Mutating a minibinder against a putative gamma-glutamylcyclotransferase

The target is a putative gamma-glutamylcyclotransferase from Gammaproteobacteria.

Target sequence: MSNLFCYGTLMYKPLLRALLERDLSAEPATLEGYACFAIRSAAYPGIVAAEGNRVSGLLVRDIPPGAWLGLDRYEGEFYRRETVAVVLADDSEVEASTYVMRPRFRSRLSQRAWQYGPEAERYAAAQCEALLQRKGR

Starting minibinder: SKKGNLSFDEMREHVKKVAEENFAAFVEQLQSPEFESTPEEAFKDMAAPVMQVMRNNLIFMGGSEEVIEAGVALVKKILEEKFKKLMG

This is the structural model for those sequences.
Amino acid sequence: MSNLFCYGTLMYKPLLRALLERDLSAEPATLEGYACFAIRSAAYPGIVAAEGNRVSGLLVRDIPPGAWLGLDRYEGEFYRRETVAVVLADDSEVEASTYVMRPRFRSRLSQRAWQYGPEAERYAAAQCEALLQRKGR
Amino acid sequence: SKKGNLSFDEMREHVKKVAEENFAAFVEQLQSPEFESTPEEAFKDMAAPVMQVMRNNLIFMGGSEEVIEAGVALVKKILEEKFKKLMG
Repeated sequence: MSNLFCYGTLMYKPLLRALLERDLSAEPATLEGYACFAIRSAAYPGIVAAEGNRVSGLLVRDIPPGAWLGLDRYEGEFYRRETVAVVLADDSEVEASTYVMRPRFRSRLSQRAWQYGPEAERYAAAQCEALLQRKGR
Repeated sequence: SKKGNLSFDEMREHVKKVAEENFAAFVEQLQSPEFESTPEEAFKDMAAPVMQVMRNNLIFMGGSEEVIEAGVALVKKILEEKFKKLMG
């Protein structure tokens, strides 16, 4: 079983539930050594290795092996999955997979730091609705 | 459902904005002393993600499938035309 660290639109739990096709629980986590930037012209971000930086997000435990195909398809080919260690509120470290900008697409990141907020939530909701319509027809 | 609220004119306006912003950034990238790719390789690496961004934006803006597909095709066309002029 693998864990997921999400920091972008996947933090919107209804979208995760739609992609995983099950209920889930998530807890706050921090990824050290990475920075999160807005992608140019987009409402969603990417992360890259960046010494001295950190990314706030959610840890989602025990992703079923078969669910990774749907997650990878949602994220698309501009990211790669990496294994990382994230830090929880009790300072414990947990291993998780996360989606990192591929080096060849790193130039798509602006220098603007990105945070999950109401706009990102509205964006994720629209993507969730579109996803469900494709599947549920 | 929520589809069909975005007009073709609104879509075209958004497409032009996204194309201008991303092509301007691409030109700046080409002028960077640290730039390692050929212009053609860099253009492809810019255009493909911009098309993905366009699709996702038009979904968010309430575009019908027809409007979304037209917008993605249009941003690709505009970027290609800009690149041809740049390289000519």

All structures and binding effects described here are computed, and only experiments could confirm them.

What happens when the starting design takes Gln29Thr/Asn56Tyr? The pair is predicted to be deleterious, and the starting design remains the template, the best design so far. Gln29, on binder helix 1, only grazes target Ser107, whereas Asn56, on helix 2, hydrogen-bonds to target Tyr44, Tyr123 and Gln127. A bulky tyrosine may not fit where that small amide sits, but the variant has no reliable pose to show it.

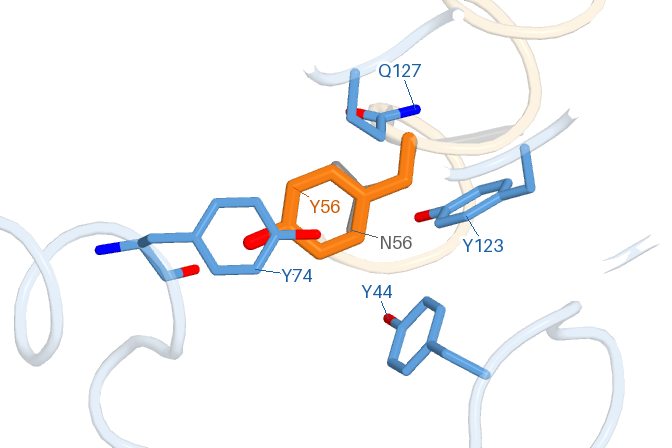
Asn56Tyr overlaid on the earlier pose near target Tyr44, Tyr74, Tyr123 and Gln127, with the old side chain gray, the new one orange and target residues blue. Throughout, dashed lines are the polar contacts of just the one model drawn; only those that persist from model to model count as bonds in the text.

How does Lys2Asn/Pro49Ala compare? It strongly outperforms in silico and becomes the template. Binder position 2 lies in a loop, with no lasting target contact before or after. Ala49, in helix 2, rests against target Phe78, Phe105 and Arg108 just as proline did, while binder Gln29 gains a hydrogen bond to target Ser107. Alanine restores a backbone NH that proline lacks and may steady the helix, though this trial cannot separate the mutations.

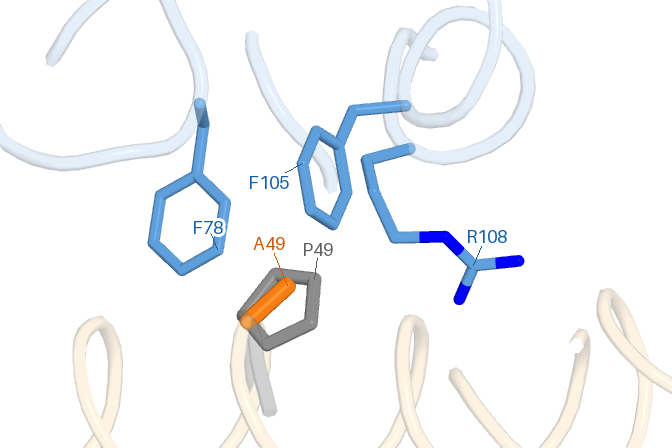
Pro49Ala beside target Phe78, Phe105 and Arg108.

What should we expect of Val18Ala/Asn56His? This variant ranks lower. On binder helix 1, Ala18 loses valine's contact with target Ser41. His56 keeps the backbone hydrogen bond with target Gln127 but lets go of Tyr44 and Tyr123. Binder Asn57 and Ile59 find new contacts, while Asn22 and Ala25 lose theirs with target Arg40 and Ser41, so a looser hold by helix 1 may contribute.

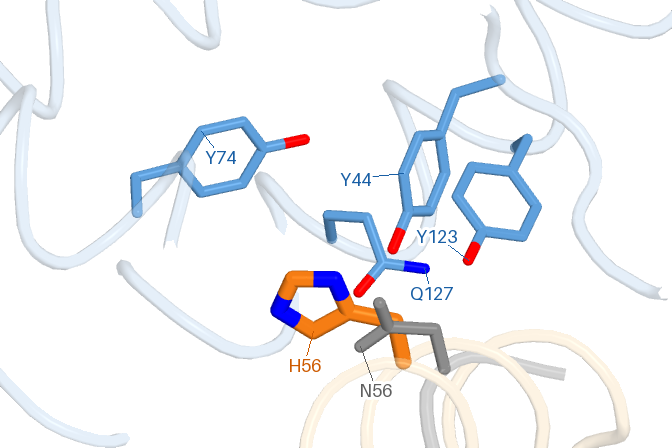
Asn56His among target Tyr44, Tyr74, Tyr123 and Gln127.

And Ala49Phe/Gln52Leu, both in binder helix 2? The modelled interaction gets much stronger, and both mutations enter the template. Phe49 keeps alanine's partners and also reaches target Ile39 and Met101. Leu52 settles against target Phe78, which glutamine only brushed, and binder Ala48 now meets that ring too. Greasy and aromatic side chains line this patch, so covering it more fully probably explains the gain, with the credit undivided for now.

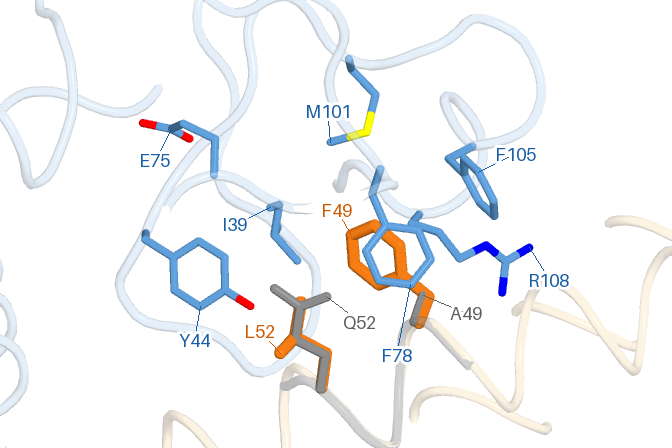
Ala49Phe/Gln52Leu with target residues including Ile39, Phe78, Met101, Phe105 and Arg108.

Where does Asn22Ala/Ile59Val leave us? It is expected to hurt considerably. Binder Asn22 lies against target Arg40 and hydrogen-bonds to Ser41, and alanine does neither. Position 59, in binder helix 2, is marginal to the interface with either side chain. Binder Ala48 also slips off target Phe78, but the missing amide at 22 seems the likeliest cause.

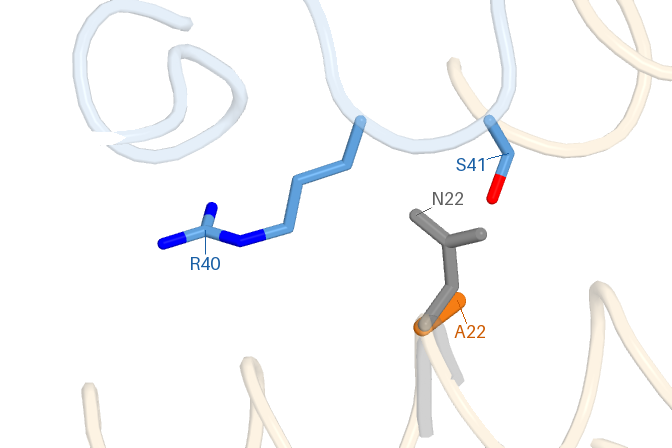
Asn22Ala next to target Arg40 and Ser41.

What does Ser1Asn/Asp45Ile/Glu65Ala do? The design ranks far lower. Binder positions 1, at the tip of the chain, and 65, in helix 3, have little or no target contact. Asp45, in helix 2, forms a salt bridge with target Arg104 and touches Phe105, and uncharged isoleucine keeps only the latter contact. Other contacts shift along the helix, some gained and some lost, but the broken charge pair is the natural suspect.

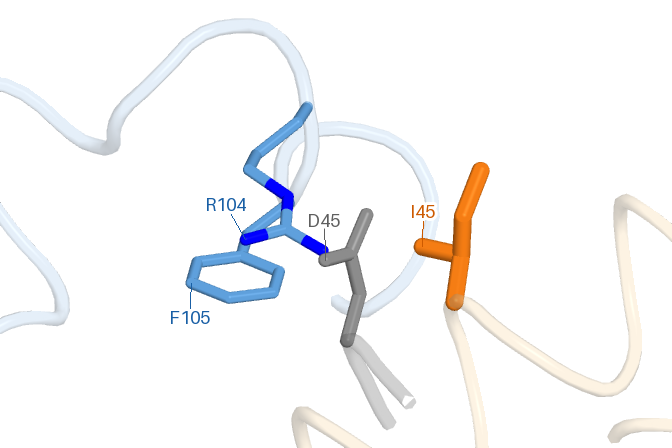
Asp45Ile with target Arg104 and Phe105.

Next, how does Asn22Ser/Val53Gln/Asn56Leu fare? It is predicted to be highly deleterious. The model cannot place this variant with confidence, so we can reason only from the template. There, binder Val53 in helix 2 fits against target Ser41 and Ala42, and the two asparagines hydrogen-bond to target Ser41 and Tyr44. Serine is shorter, glutamine is longer and polar, and leucine's side chain cannot hydrogen-bond. Any of these could matter.

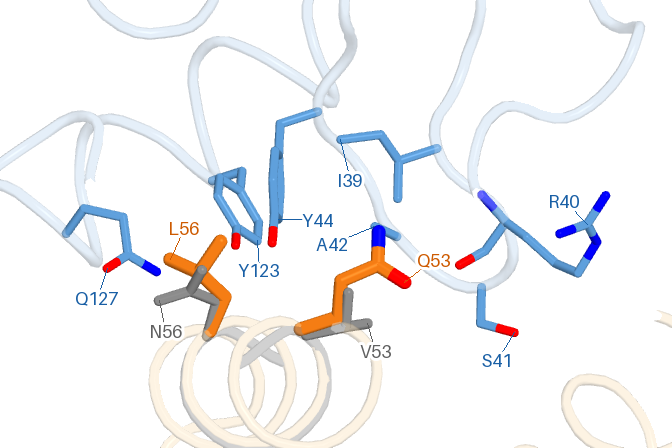
Val53Gln/Asn56Leu overlaid on the earlier pose, with target residues including Ser41, Ala42, Tyr44, Tyr123 and Gln127.

What about Ala48Asp/Phe49Val? The modelled interaction gets much weaker, and no dependable pose emerges. Aspartate would bring a charge to where binder Ala48 meets the nonpolar ring of target Phe78. Valine has less reach than Phe49 and is a poorer helix former. Both plausibly spoil the fit to the hydrophobic patch.

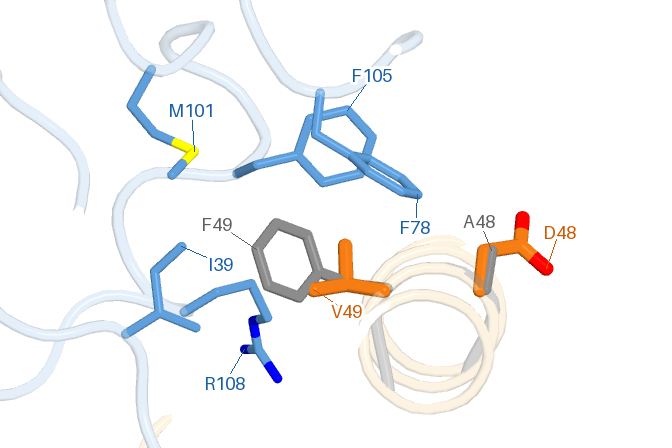
Ala48Asp/Phe49Val overlaid on the earlier pose near target Ile39, Phe78, Met101, Phe105 and Arg108.

Which way does Glu21Thr/Asn56Met move the design? It underperforms by a wide margin in silico. In the template, Glu21 on binder helix 1 hydrogen-bonds to target Ser41, and Asn56 to target Tyr44. Threonine may be too short for the first bond, and methionine is poorly suited to the second. With the variant's placement uncertain, this remains conjecture.

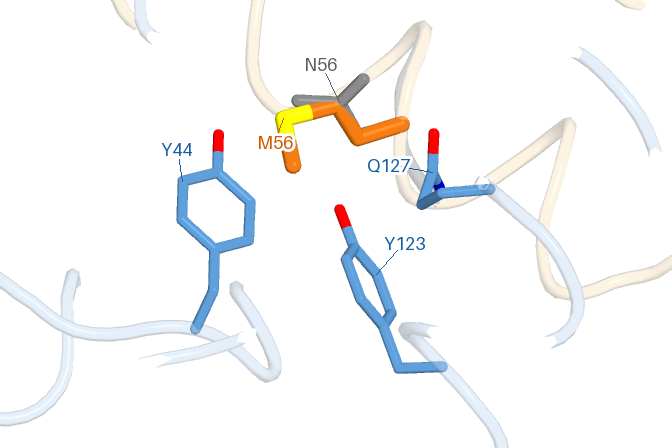
Asn56Met overlaid on the earlier pose beside target Tyr44, Tyr123 and Gln127.

What follows from Glu21Met/Gln29Tyr, both on binder helix 1? The pair is expected to hurt. Met21 leans on target Arg40 but gives up the hydrogen bond to Ser41. Tyr29 still touches target Ser107, without glutamine's hydrogen bonds to Ser107 and Arg108. Nonpolar contact seems a poor exchange for polar bonds along this side of the interface.

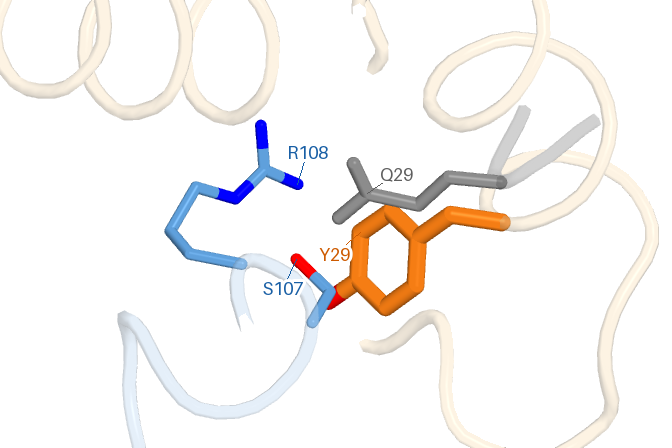
Gln29Tyr facing target Ser107 and Arg108.

Suppose we try Phe49Pro/Leu52Gln, restoring two starting residues? The result ranks much lower and lacks a trustworthy pose. The binder gives up the ring that spans the target's patch from Ile39 to Phe105, along with leucine's contact on Phe78. This variant also differs from the second trial's design only in having proline for alanine at 49. That supports proline as a liability here, although the starting design does dock with it.

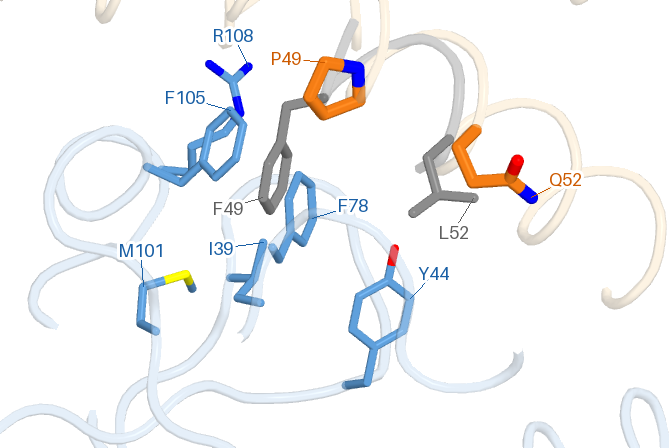
Phe49Pro/Leu52Gln with target Ile39, Tyr44, Phe78, Met101, Phe105 and Arg108.

How would you judge Asn22Phe/Val53Phe/Asn56Ser? It is predicted to be strongly deleterious. Two large rings replace compact binder side chains beside target Arg40, Ser41 and Ala42, and may crowd that loop. Serine at 56 may fall short of target Tyr44. The binding geometry is unresolved, so none of the three can be singled out.

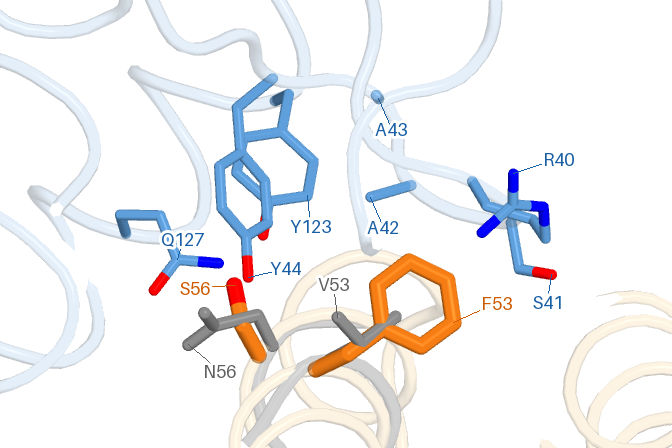
Val53Phe/Asn56Ser overlaid on the earlier pose, with target residues including Ser41, Ala42, Tyr44, Tyr123 and Gln127.

What is the effect of Met46Tyr/Asn56Met? The modelled interaction weakens greatly. Tyr46, in binder helix 2, lies against target Arg108 as methionine did. Met56 nestles among target Tyr44, Tyr123 and Gln127 and keeps the backbone bond, but loses the hydrogen bond to Tyr44. Binder Ala48 and Phe49 also lose touch with target Phe78 and Met101, respectively. Filling the space at 56 may not be enough, or Tyr46 may disturb the neighboring patch.

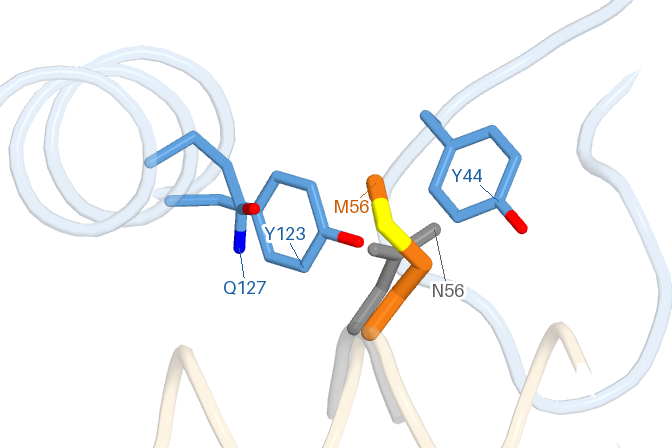
Asn56Met among target Tyr44, Tyr123 and Gln127.

Now take Asp45Trp/Phe49Tyr: what changes? The variant ranks far lower, with no pose firm enough to interpret. Tryptophan at binder position 45 cannot form the salt bridge with target Arg104. Tyrosine keeps the ring at 49 but adds a hydroxyl that may be awkward to bury near target Ile39 and Met101. The lost charge alone might suffice, so the case against tyrosine stays open.

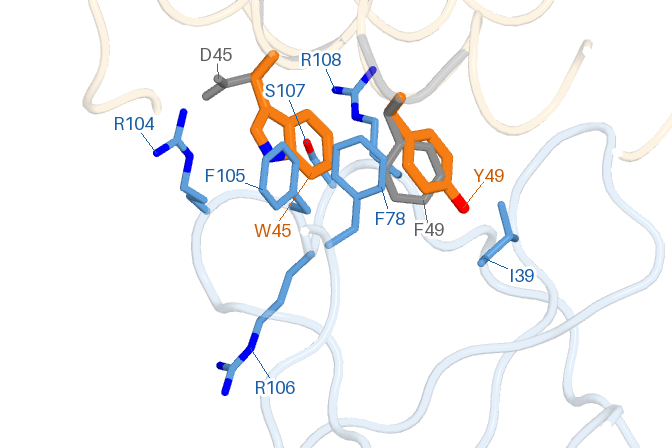
Asp45Trp/Phe49Tyr overlaid on the earlier pose, with target residues including Ile39, Phe78, Arg104, Phe105 and Arg108.

How does Phe35Leu/Leu52Gln/Val67Ile turn out? It is predicted to be beneficial, and all three mutations pass into the template. Binder positions 35, in a loop, and 67, in helix 3, stay clear of the target. Gln52 lies against target Phe78 as leucine did, and binder Phe60 gains contact with target Ala126. These contacts do little to explain the gain. They do show that leucine is dispensable at 52, hinting that Phe49 drove the earlier advance.

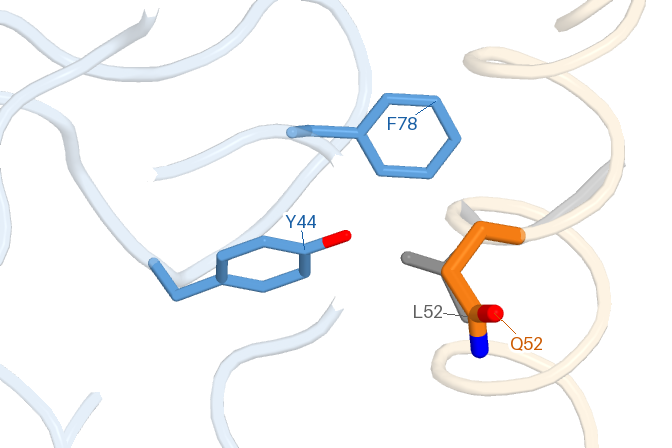
Leu52Gln beside target Tyr44 and Phe78.

And what of Asp45Ser/Gln52Met? It underperforms sharply in silico. Binder Ser45 scarcely reaches target Arg104 or Phe105, and the salt bridge is gone. Met52 keeps target Phe78 and adds Tyr44, while binder Phe60 loses target Ala126. As with isoleucine and tryptophan at 45, removing the negative charge accompanies a large drop, though always alongside other mutations.

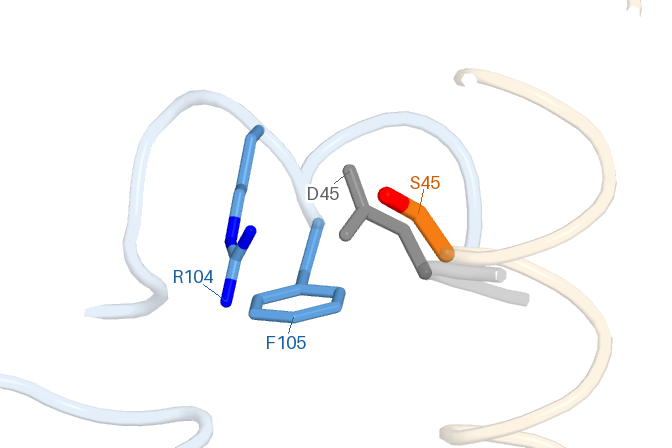
Asp45Ser with target Arg104 and Phe105.

The best design is therefore the template from the Phe35Leu/Leu52Gln/Val67Ile trial. It differs from the start by Lys2Asn/Phe35Leu/Pro49Phe/Val67Ile, ranks far higher, and has a confidently predicted interface.

Final minibinder: SNKGNLSFDEMREHVKKVAEENFAAFVEQLQSPELESTPEEAFKDMAAFVMQVMRNNLIFMGGSEEIIEAGVALVKKILEEKFKKLMG

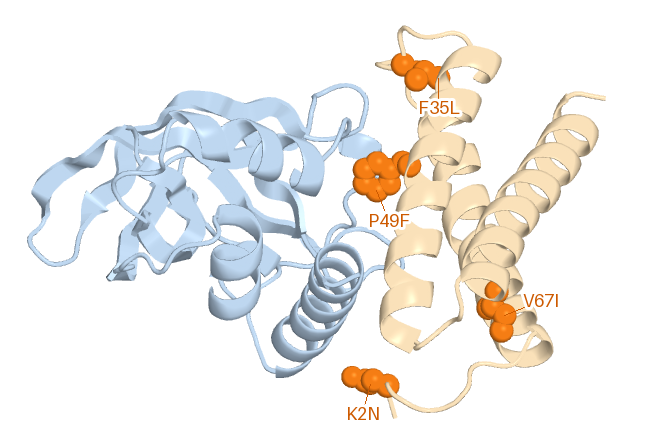
The final complex, with the target pale blue, the binder pale orange and side chains that differ from the start as orange spheres.

So what does this target want from a binder? The predictions favor a large nonpolar ring at binder position 49, where phenylalanine covers target Ile39, Phe78, Met101, Phe105 and Arg108. Around it, they favor small, uncharged Ala48 and either glutamine or leucine at 52 against target Phe78, Met46 against target Arg108, and a negative charge at 45 facing target Arg104. Further along helix 2, compact Val53 fits target Ser41 and Ala42, Asn57 bonds to the backbone of Ser41, and Phe60 covers target Arg122, Tyr123 and Ala126. A small amide appears best at binder position 56, beside target Tyr44, since every variant replacing it ranks lower.

On helix 1, the predictions favor hydrogen-bonding side chains: Glu21 and Asn22 for target Ser41, and Gln29 for target Ser107 and Arg108, supported by Val18 and Ala25 against the target's Arg40 and Ser41 loop. They disfavor proline at binder position 49, losing the charge at 45, and trading hydrogen bonds for nonpolar bulk. Since every trial combines mutations, each of these preferences is an inference.